Student: Which surface does this minibinder cover? Its target is a transporter substrate-binding domain-containing protein from Undibacterium.

Target sequence: MKIHYQFLPLSLVLMLSNFVYASSGAQTHLKFCFEDELQFPWTKPDGSGLTIELLKRVEERLGERFEFIAKPWKRCQEEVSNGVLDGYFGAAFSEERQQFSVYPRSPEGKIDVDSALHVDQTRIFLRRDTAVTWDGKNLRHVNTPILVQRGYLIGNILSKQGYKIREVRTVHEGLRLLAAGESEVAILPGVEAQSLVQQDLQFNKLLQIHPLTYTSLPLYLAISRHRYQKDAKRFDAIWNAIKSIRNSSSYQQEVDAIYVRLKTDKSPNVK

Starting binder, 72 residues: MRSLFHVLQAVSATATDEEIKEAVREFFAGQTPEERAREKRDAQEMLEQMDAGNPEGREYIMSLVRAVYAEM

Folding the sequences together gives this model.
Amino acid sequence: MKIHYQFLPLSLVLMLSNFVYASSGAQTHLKFCFEDELQFPWTKPDGSGLTIELLKRVEERLGERFEFIAKPWKRCQEEVSNGVLDGYFGAAFSEERQQFSVYPRSPEGKIDVDSALHVDQTRIFLRRDTAVTWDGKNLRHVNTPILVQRGYLIGNILSKQGYKIREVRTVHEGLRLLAAGESEVAILPGVEAQSLVQQDLQFNKLLQIHPLTYTSLPLYLAISRHRYQKDAKRFDAIWNAIKSIRNSSSYQQEVDAIYVRLKTDKSPNVK
Amino acid sequence: MRSLFHVLQAVSATATDEEIKEAVREFFAGQTPEERAREKRDAQEMLEQMDAGNPEGREYIMSLVRAVYAEM
Repeated sequence: MKIHYQFLPLSLVLMLSNFVYASSGAQTHLKFCFEDELQFPWTKPDGSGLTIELLKRVEERLGERFEFIAKPWKRCQEEVSNGVLDGYFGAAFSEERQQFSVYPRSPEGKIDVDSALHVDQTRIFLRRDTAVTWDGKNLRHVNTPILVQRGYLIGNILSKQGYKIREVRTVHEGLRLLAAGESEVAILPGVEAQSLVQQDLQFNKLLQIHPLTYTSLPLYLAISRHRYQKDAKRFDAIWNAIKSIRNSSSYQQEVDAIYVRLKTDKSPNVK
Repeated sequence: MRSLFHVLQAVSATATDEEIKEAVREFFAGQTPEERAREKRDAQEMLEQMDAGNPEGREYIMSLVRAVYAEM
């Protein structure tokens, strides 16, 4: 009789353990929805973008598997609310959205901004020789039009406050006009503009970046409330990994290279 | 369909009050009264999160949204 009592239990445990690992890796992937409109550089409808690159690193760290699904924004919210999808991303916090989804929280119970996928921000770019000041509420001593990028609500807000504005089509055009002395202040998207000021010798010499942001909107991975209630520890680990990777020096050093790759893969033709 | 907040962000920096209202009107036209109310509250919360230091500008935008909401 070849049955060894420990071999049968150990062989079964090893087979179950191997089956569980294989099944978990193959059968337990999570479905995360995002808006199917271009949100450059964060997401593109083809499933690329800075946010996707971050989430892929979370997959690798945790041994998770994610499926990224592009849908109309309202459809993402409905399918997360119904528990058909596990979560959606690019989501700002709101009380309305918290009714059907869960956001990362600190131990103190506040929304944990450090666990955001990214912070969509605009920053104030100045000539180094300017008298313009920003205190977090008011721009003072502005004697030239403020440069703002096309398609940003910021210009309407500034114009209503009595500032003169000049719209630019691109971040680089804004920085070029600022460096040429056509204006003394620009409010521009922080990721691209900061990279250009730090890398271009002329911009770095002539321009400075105000340490206070102009606008800031954290955007999260929000999890279906229904799904979170069933497996909170899994999603807490995902948010902790987002926080850890996003704030790491190694990831931050990669962001510029990822951005350049995304820009090169995208046609610069804007209709 | 994008959110109301994203529609507001896409409007030209030099848009007139009526141009902003028309964009809001077009967005609301495809929605139920409950959806309009939800999107209005969402947009207000997102504007408030962006920068606590510019409440007058954010209130200006929301006053236009509320005016359209009241029309419909």

Tutor: It covers a mixed surface of the target, with charges around K74, E96 and R97, nonpolar L153, I157 and L217, and a polar patch at N156 and E167. Every structure and binding outcome here is a prediction, with no affinity measurements behind it. Each step is compared with the template, the best design so far.

Student: What does Q49F do in the binder's third helix?

Tutor: It gives a poorer predicted binder. Q49 hydrogen-bonds to the backbone of target F93 and rests against target L217. Phenylalanine's side chain cannot make that bond, a plausible cause, though the variant has no reliable pose.

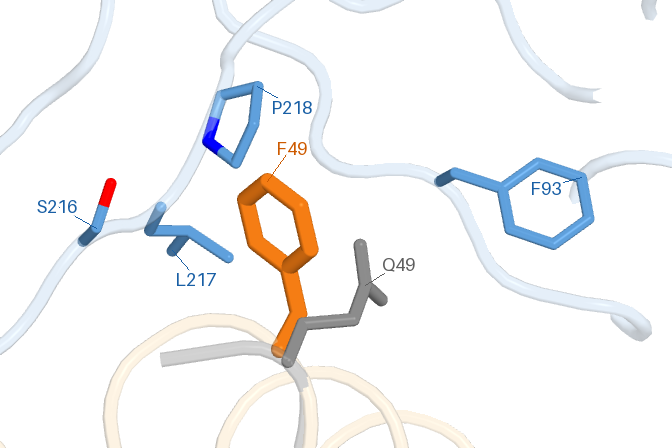
Q49F is laid onto the earlier pose near target F93 and L217, with the old side chain gray, the new one orange and target residues blue. These views use one predicted model apiece and draw its polar contacts as dashes; the description keeps to bonds found in a majority of the models.

Student: And R2K/A13D, both in loops?

Tutor: The pair is predicted to bind worse. Binder R2 forms a salt bridge with target E35, while binder A13 bonds through its backbone to target N156 and E167. Aspartate might repel E167, but the variant's placement is uncertain and neither substitution is isolated.

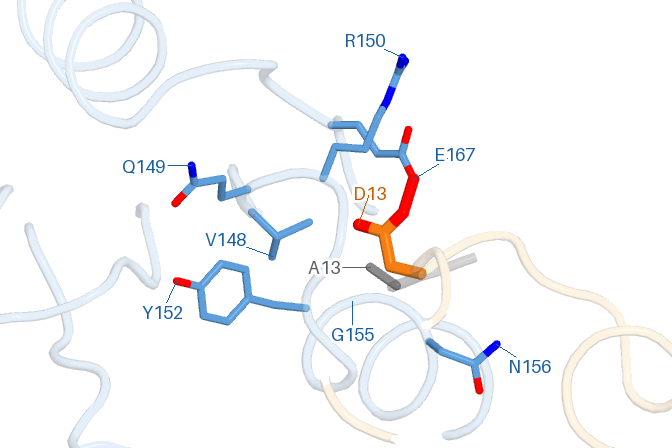
A13D is shown with target G155, N156 and E167.

Student: What about L47P in the third helix?

Tutor: Predicted binding is worse. L47 only grazes target L153, and the new contacts are unclear. Proline lacks the backbone NH a helix uses, so it may distort the binder itself.

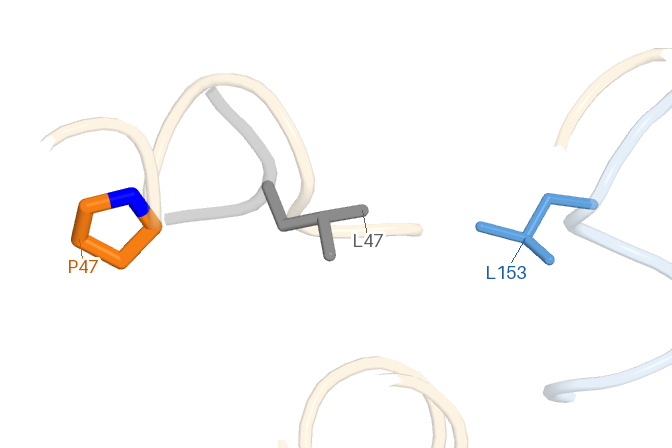
L47P is overlaid on the earlier pose beside target L153.

Student: How do the loop substitutions M1W/A15S fare?

Tutor: They make a poorer predicted binder. M1 lightly brushes target E35 and P72 through K74, and A15 brushes target N156. With no dependable pose afterward, these faint contacts do not explain the result.

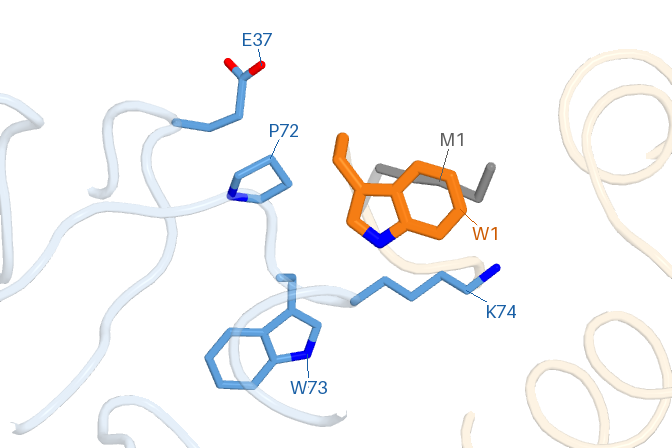
M1W appears with target P72, W73 and K74.

Student: What happens with S3D, in the opening loop?

Tutor: It is predicted to bind far better and becomes the template. Serine hardly reaches target W73, whereas aspartate lies against it and forms a salt bridge with target R97. That charge pairing probably drives the gain. Elsewhere, target K74 switches its salt bridge from binder E35 to binder E39.

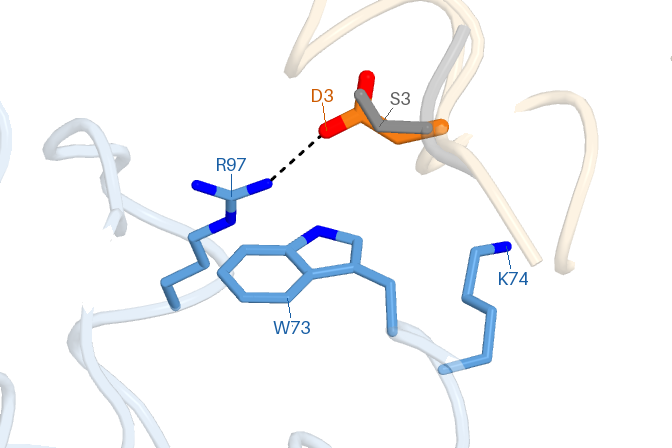
S3D is shown with target W73, K74 and R97.

Student: With D3 in place, what does V11I do?

Tutor: The variant is predicted to bind worse. Loop residue V11 sits against target Y152, their backbones hydrogen-bonded. Isoleucine loses that bond and only skims target G151 and Y152, so its extra bulk may displace the loop. Binder R2 also loses its salt bridge.

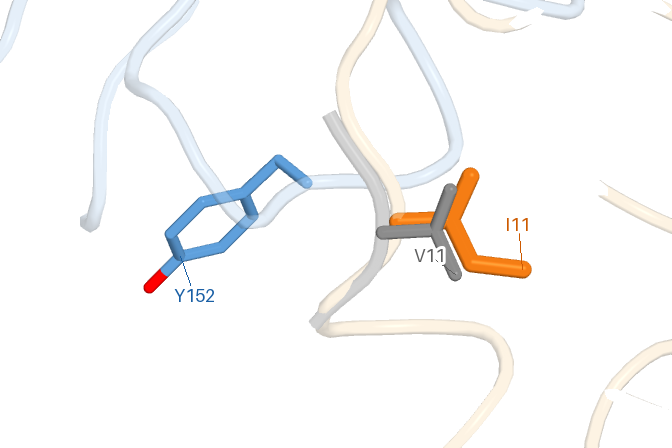
V11I appears beside target Y152.

Student: And A13F/E45R?

Tutor: That is a far poorer predicted binder, with no trustworthy pose. Phenylalanine might crowd the backbone bond to target N156. In the third helix, arginine replaces a glutamate that hydrogen-bonds to the backbone of target E95, despite their like charges. Either substitution could be responsible.

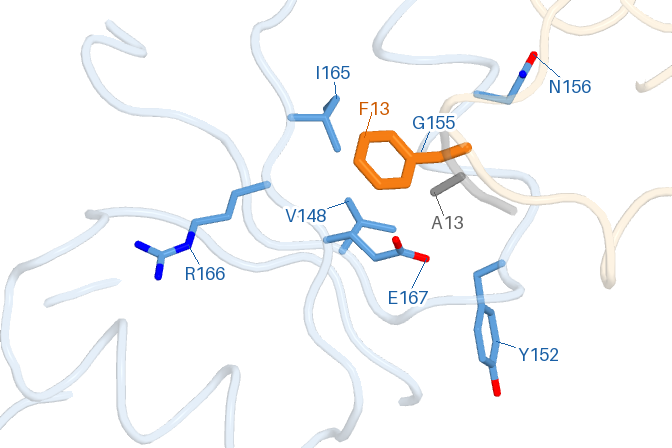
A13F is shown with target V148, N156 and E167.

Student: What comes of L8R/A52S?

Tutor: Predicted binding is far worse. In the first helix, L8 just reaches target Y152, while arginine contacts target G151 and Y152 and pairs with target D120. Binder position 52 makes no steady contact either way. However, binder S12, E39 and Q49 lose contacts with target E167, K74 and L217 respectively, which may outweigh the new salt bridge.

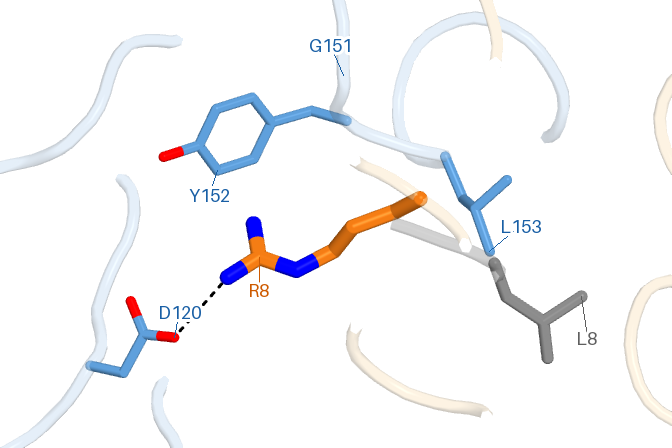
L8R appears with target D120, G151 and Y152.

Student: How about A13E/A52Y?

Tutor: It is predicted to bind far worse and cannot be placed reliably. A13 lies against target E167, so repulsion could explain both acidic replacements. Yet tyrosine at the previously unengaged loop position 52 may also contribute.

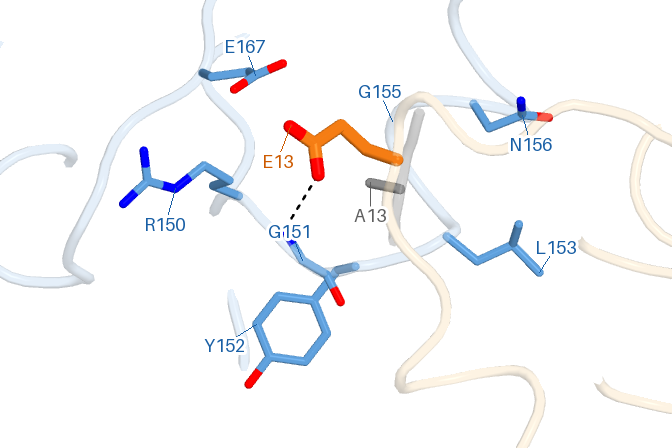
A13E is shown with target R150, N156 and E167.

Student: And A13N/A52V, at the same positions?

Tutor: Predicted binding is about the same, so the template stays. Asparagine hydrogen-bonds to target E167 and the backbones of target Q149 and G155, while valine brushes target G136, Y214 and T215. The new bonds may merely repay the cost of taking polar groups out of water.

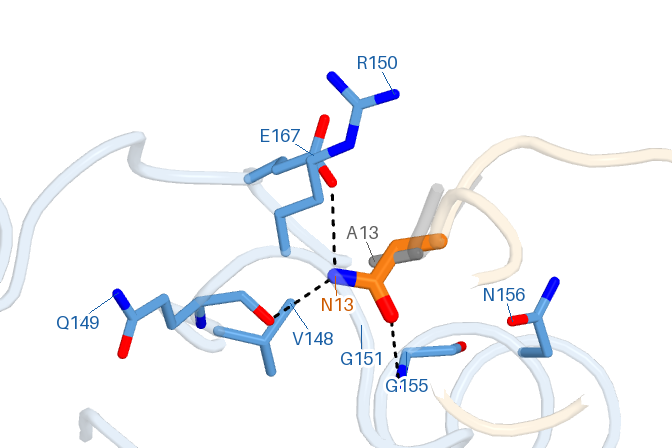
A13N appears with target Q149, G155, N156 and E167.

Student: What does F5A do in the first helix?

Tutor: It leaves predicted binding essentially level and is not kept. The ring's contacts with target L153 and L217 vanish, while binder R2 gains contacts with target E35, Q39 and W73. Those may compensate, or the ring may contribute little.

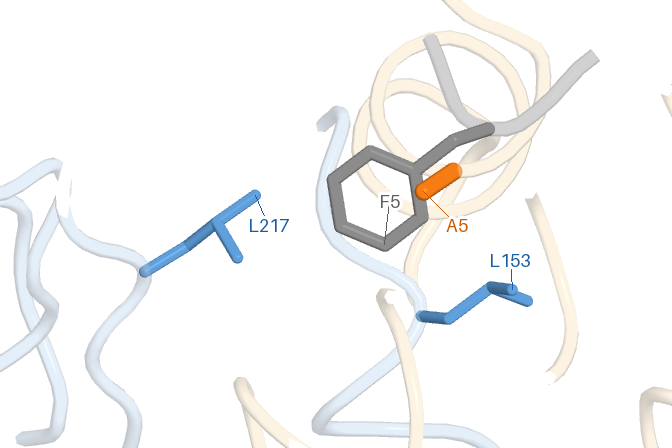
F5A is shown with target L153 and L217.

Student: What about E39R in the third helix?

Tutor: It yields a far poorer predicted binder. The template's E39 forms a salt bridge with target K74. Reversing the charge probably turns attraction into repulsion, although the new pose is too uncertain to show it.

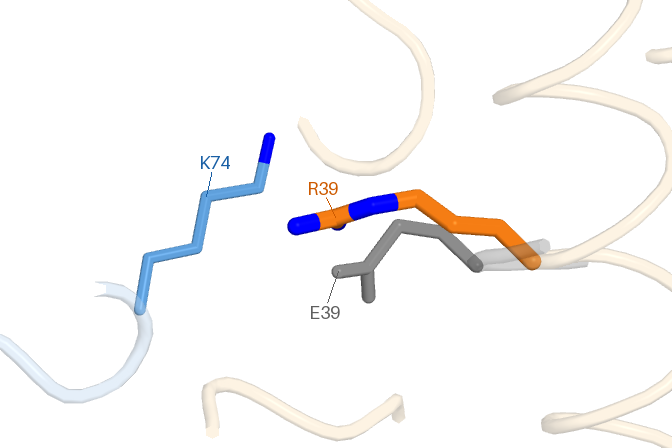
E39R appears beside target K74.

Student: How does D42E/D51F compare?

Tutor: It is a better predicted binder and becomes the template. In the third helix, E42 keeps aspartate's hydrogen bond to target S94 and adds a salt bridge to target R97, plausibly through longer reach. Loop residue D51 only grazes target Y214 and T215, whereas phenylalanine nestles against target L153, I154, I157 and T215, a largely nonpolar patch. Both look helpful, but their effects cannot be separated.

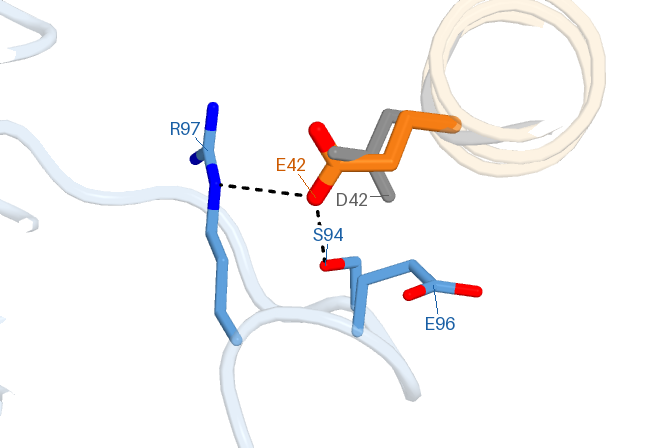
D42E is shown with target S94, E96 and R97.

Student: And M46L/R58A, in the third and fourth helices?

Tutor: The pair is predicted to bind better, and both carry forward. Local contacts hardly explain why: leucine trades methionine's packing against target A92 for several light touches, and position 58 skims target I157 before and after. Elsewhere, binder M1 gains a backbone bond with target K74 and binder H6 settles against target W73, suggesting a subtle repositioning.

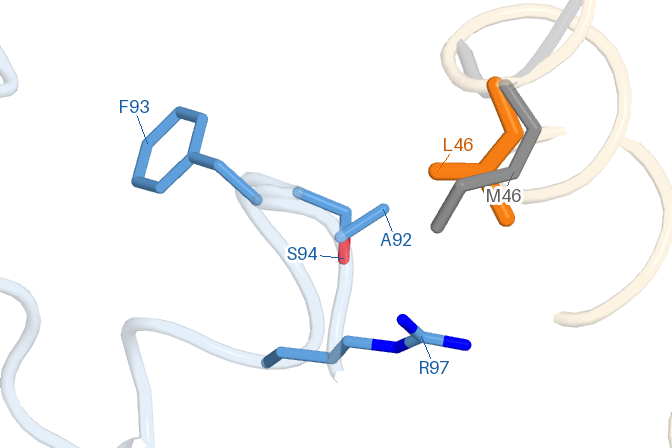
M46L appears with target A92, F93, S94 and R97.

Student: What does A13I/Y60W do?

Tutor: Predicted binding is roughly unchanged, and the template stands. Isoleucine spreads onto target V148, R150, G155 and I165. In the fourth helix, tryptophan keeps tyrosine's contacts with target I157 and K160 and adds target N156. Polar contacts lost by binder R2, S12 and A15 may offset that packing.

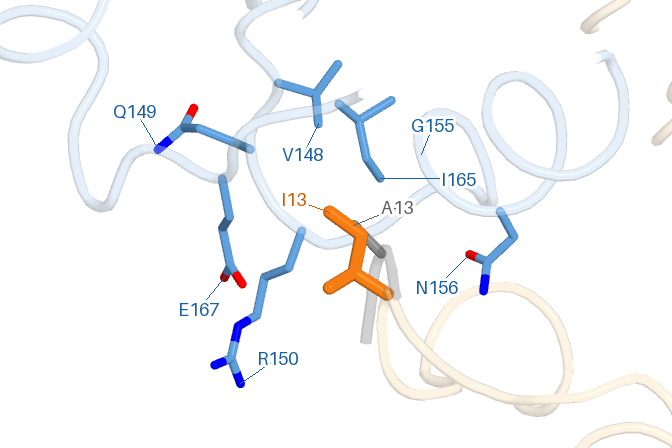
A13I is shown with target V148, I165 and E167.

Student: Which design ranks highest overall?

Tutor: The one carrying S3D/D42E/M46L/D51F/R58A, a far better predicted binder than the start, with a confidently modelled interface.

Its sequence: MRDLFHVLQAVSATATDEEIKEAVREFFAGQTPEERAREKREAQELLEQMFAGNPEGAEYIMSLVRAVYAEM

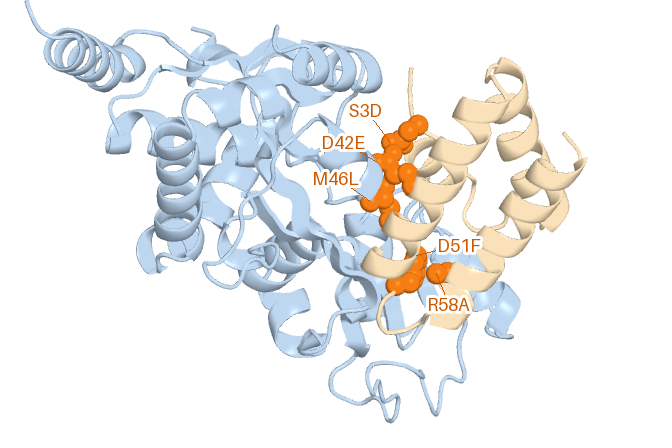
The whole final complex shows the target in pale blue, the binder in pale orange and side chains that differ from the start as orange spheres.

Student: So what does this target want from a binder?

Tutor: The predictions favor acidic side chains facing its basic ones: binder D3 and E42 at target R97, and binder E39 at target K74. The evidence is clearest for positions 3 and 39, each changed alone. They also favor keeping binder Q49 and V11, which hydrogen-bond to the target's backbone. Nonpolar F51 against target I157 looks suitable, though it, E42, L46 and A58 are supported only in pairs.

On the binder, position 5 can do without its ring, and alanine suffices at 13, where asparagine and isoleucine are tolerated in paired substitutions. The predictions argue against arginine at 39, proline at 47, phenylalanine at 49, isoleucine at 11 and, less certainly, an acidic residue at 13 beside target E167.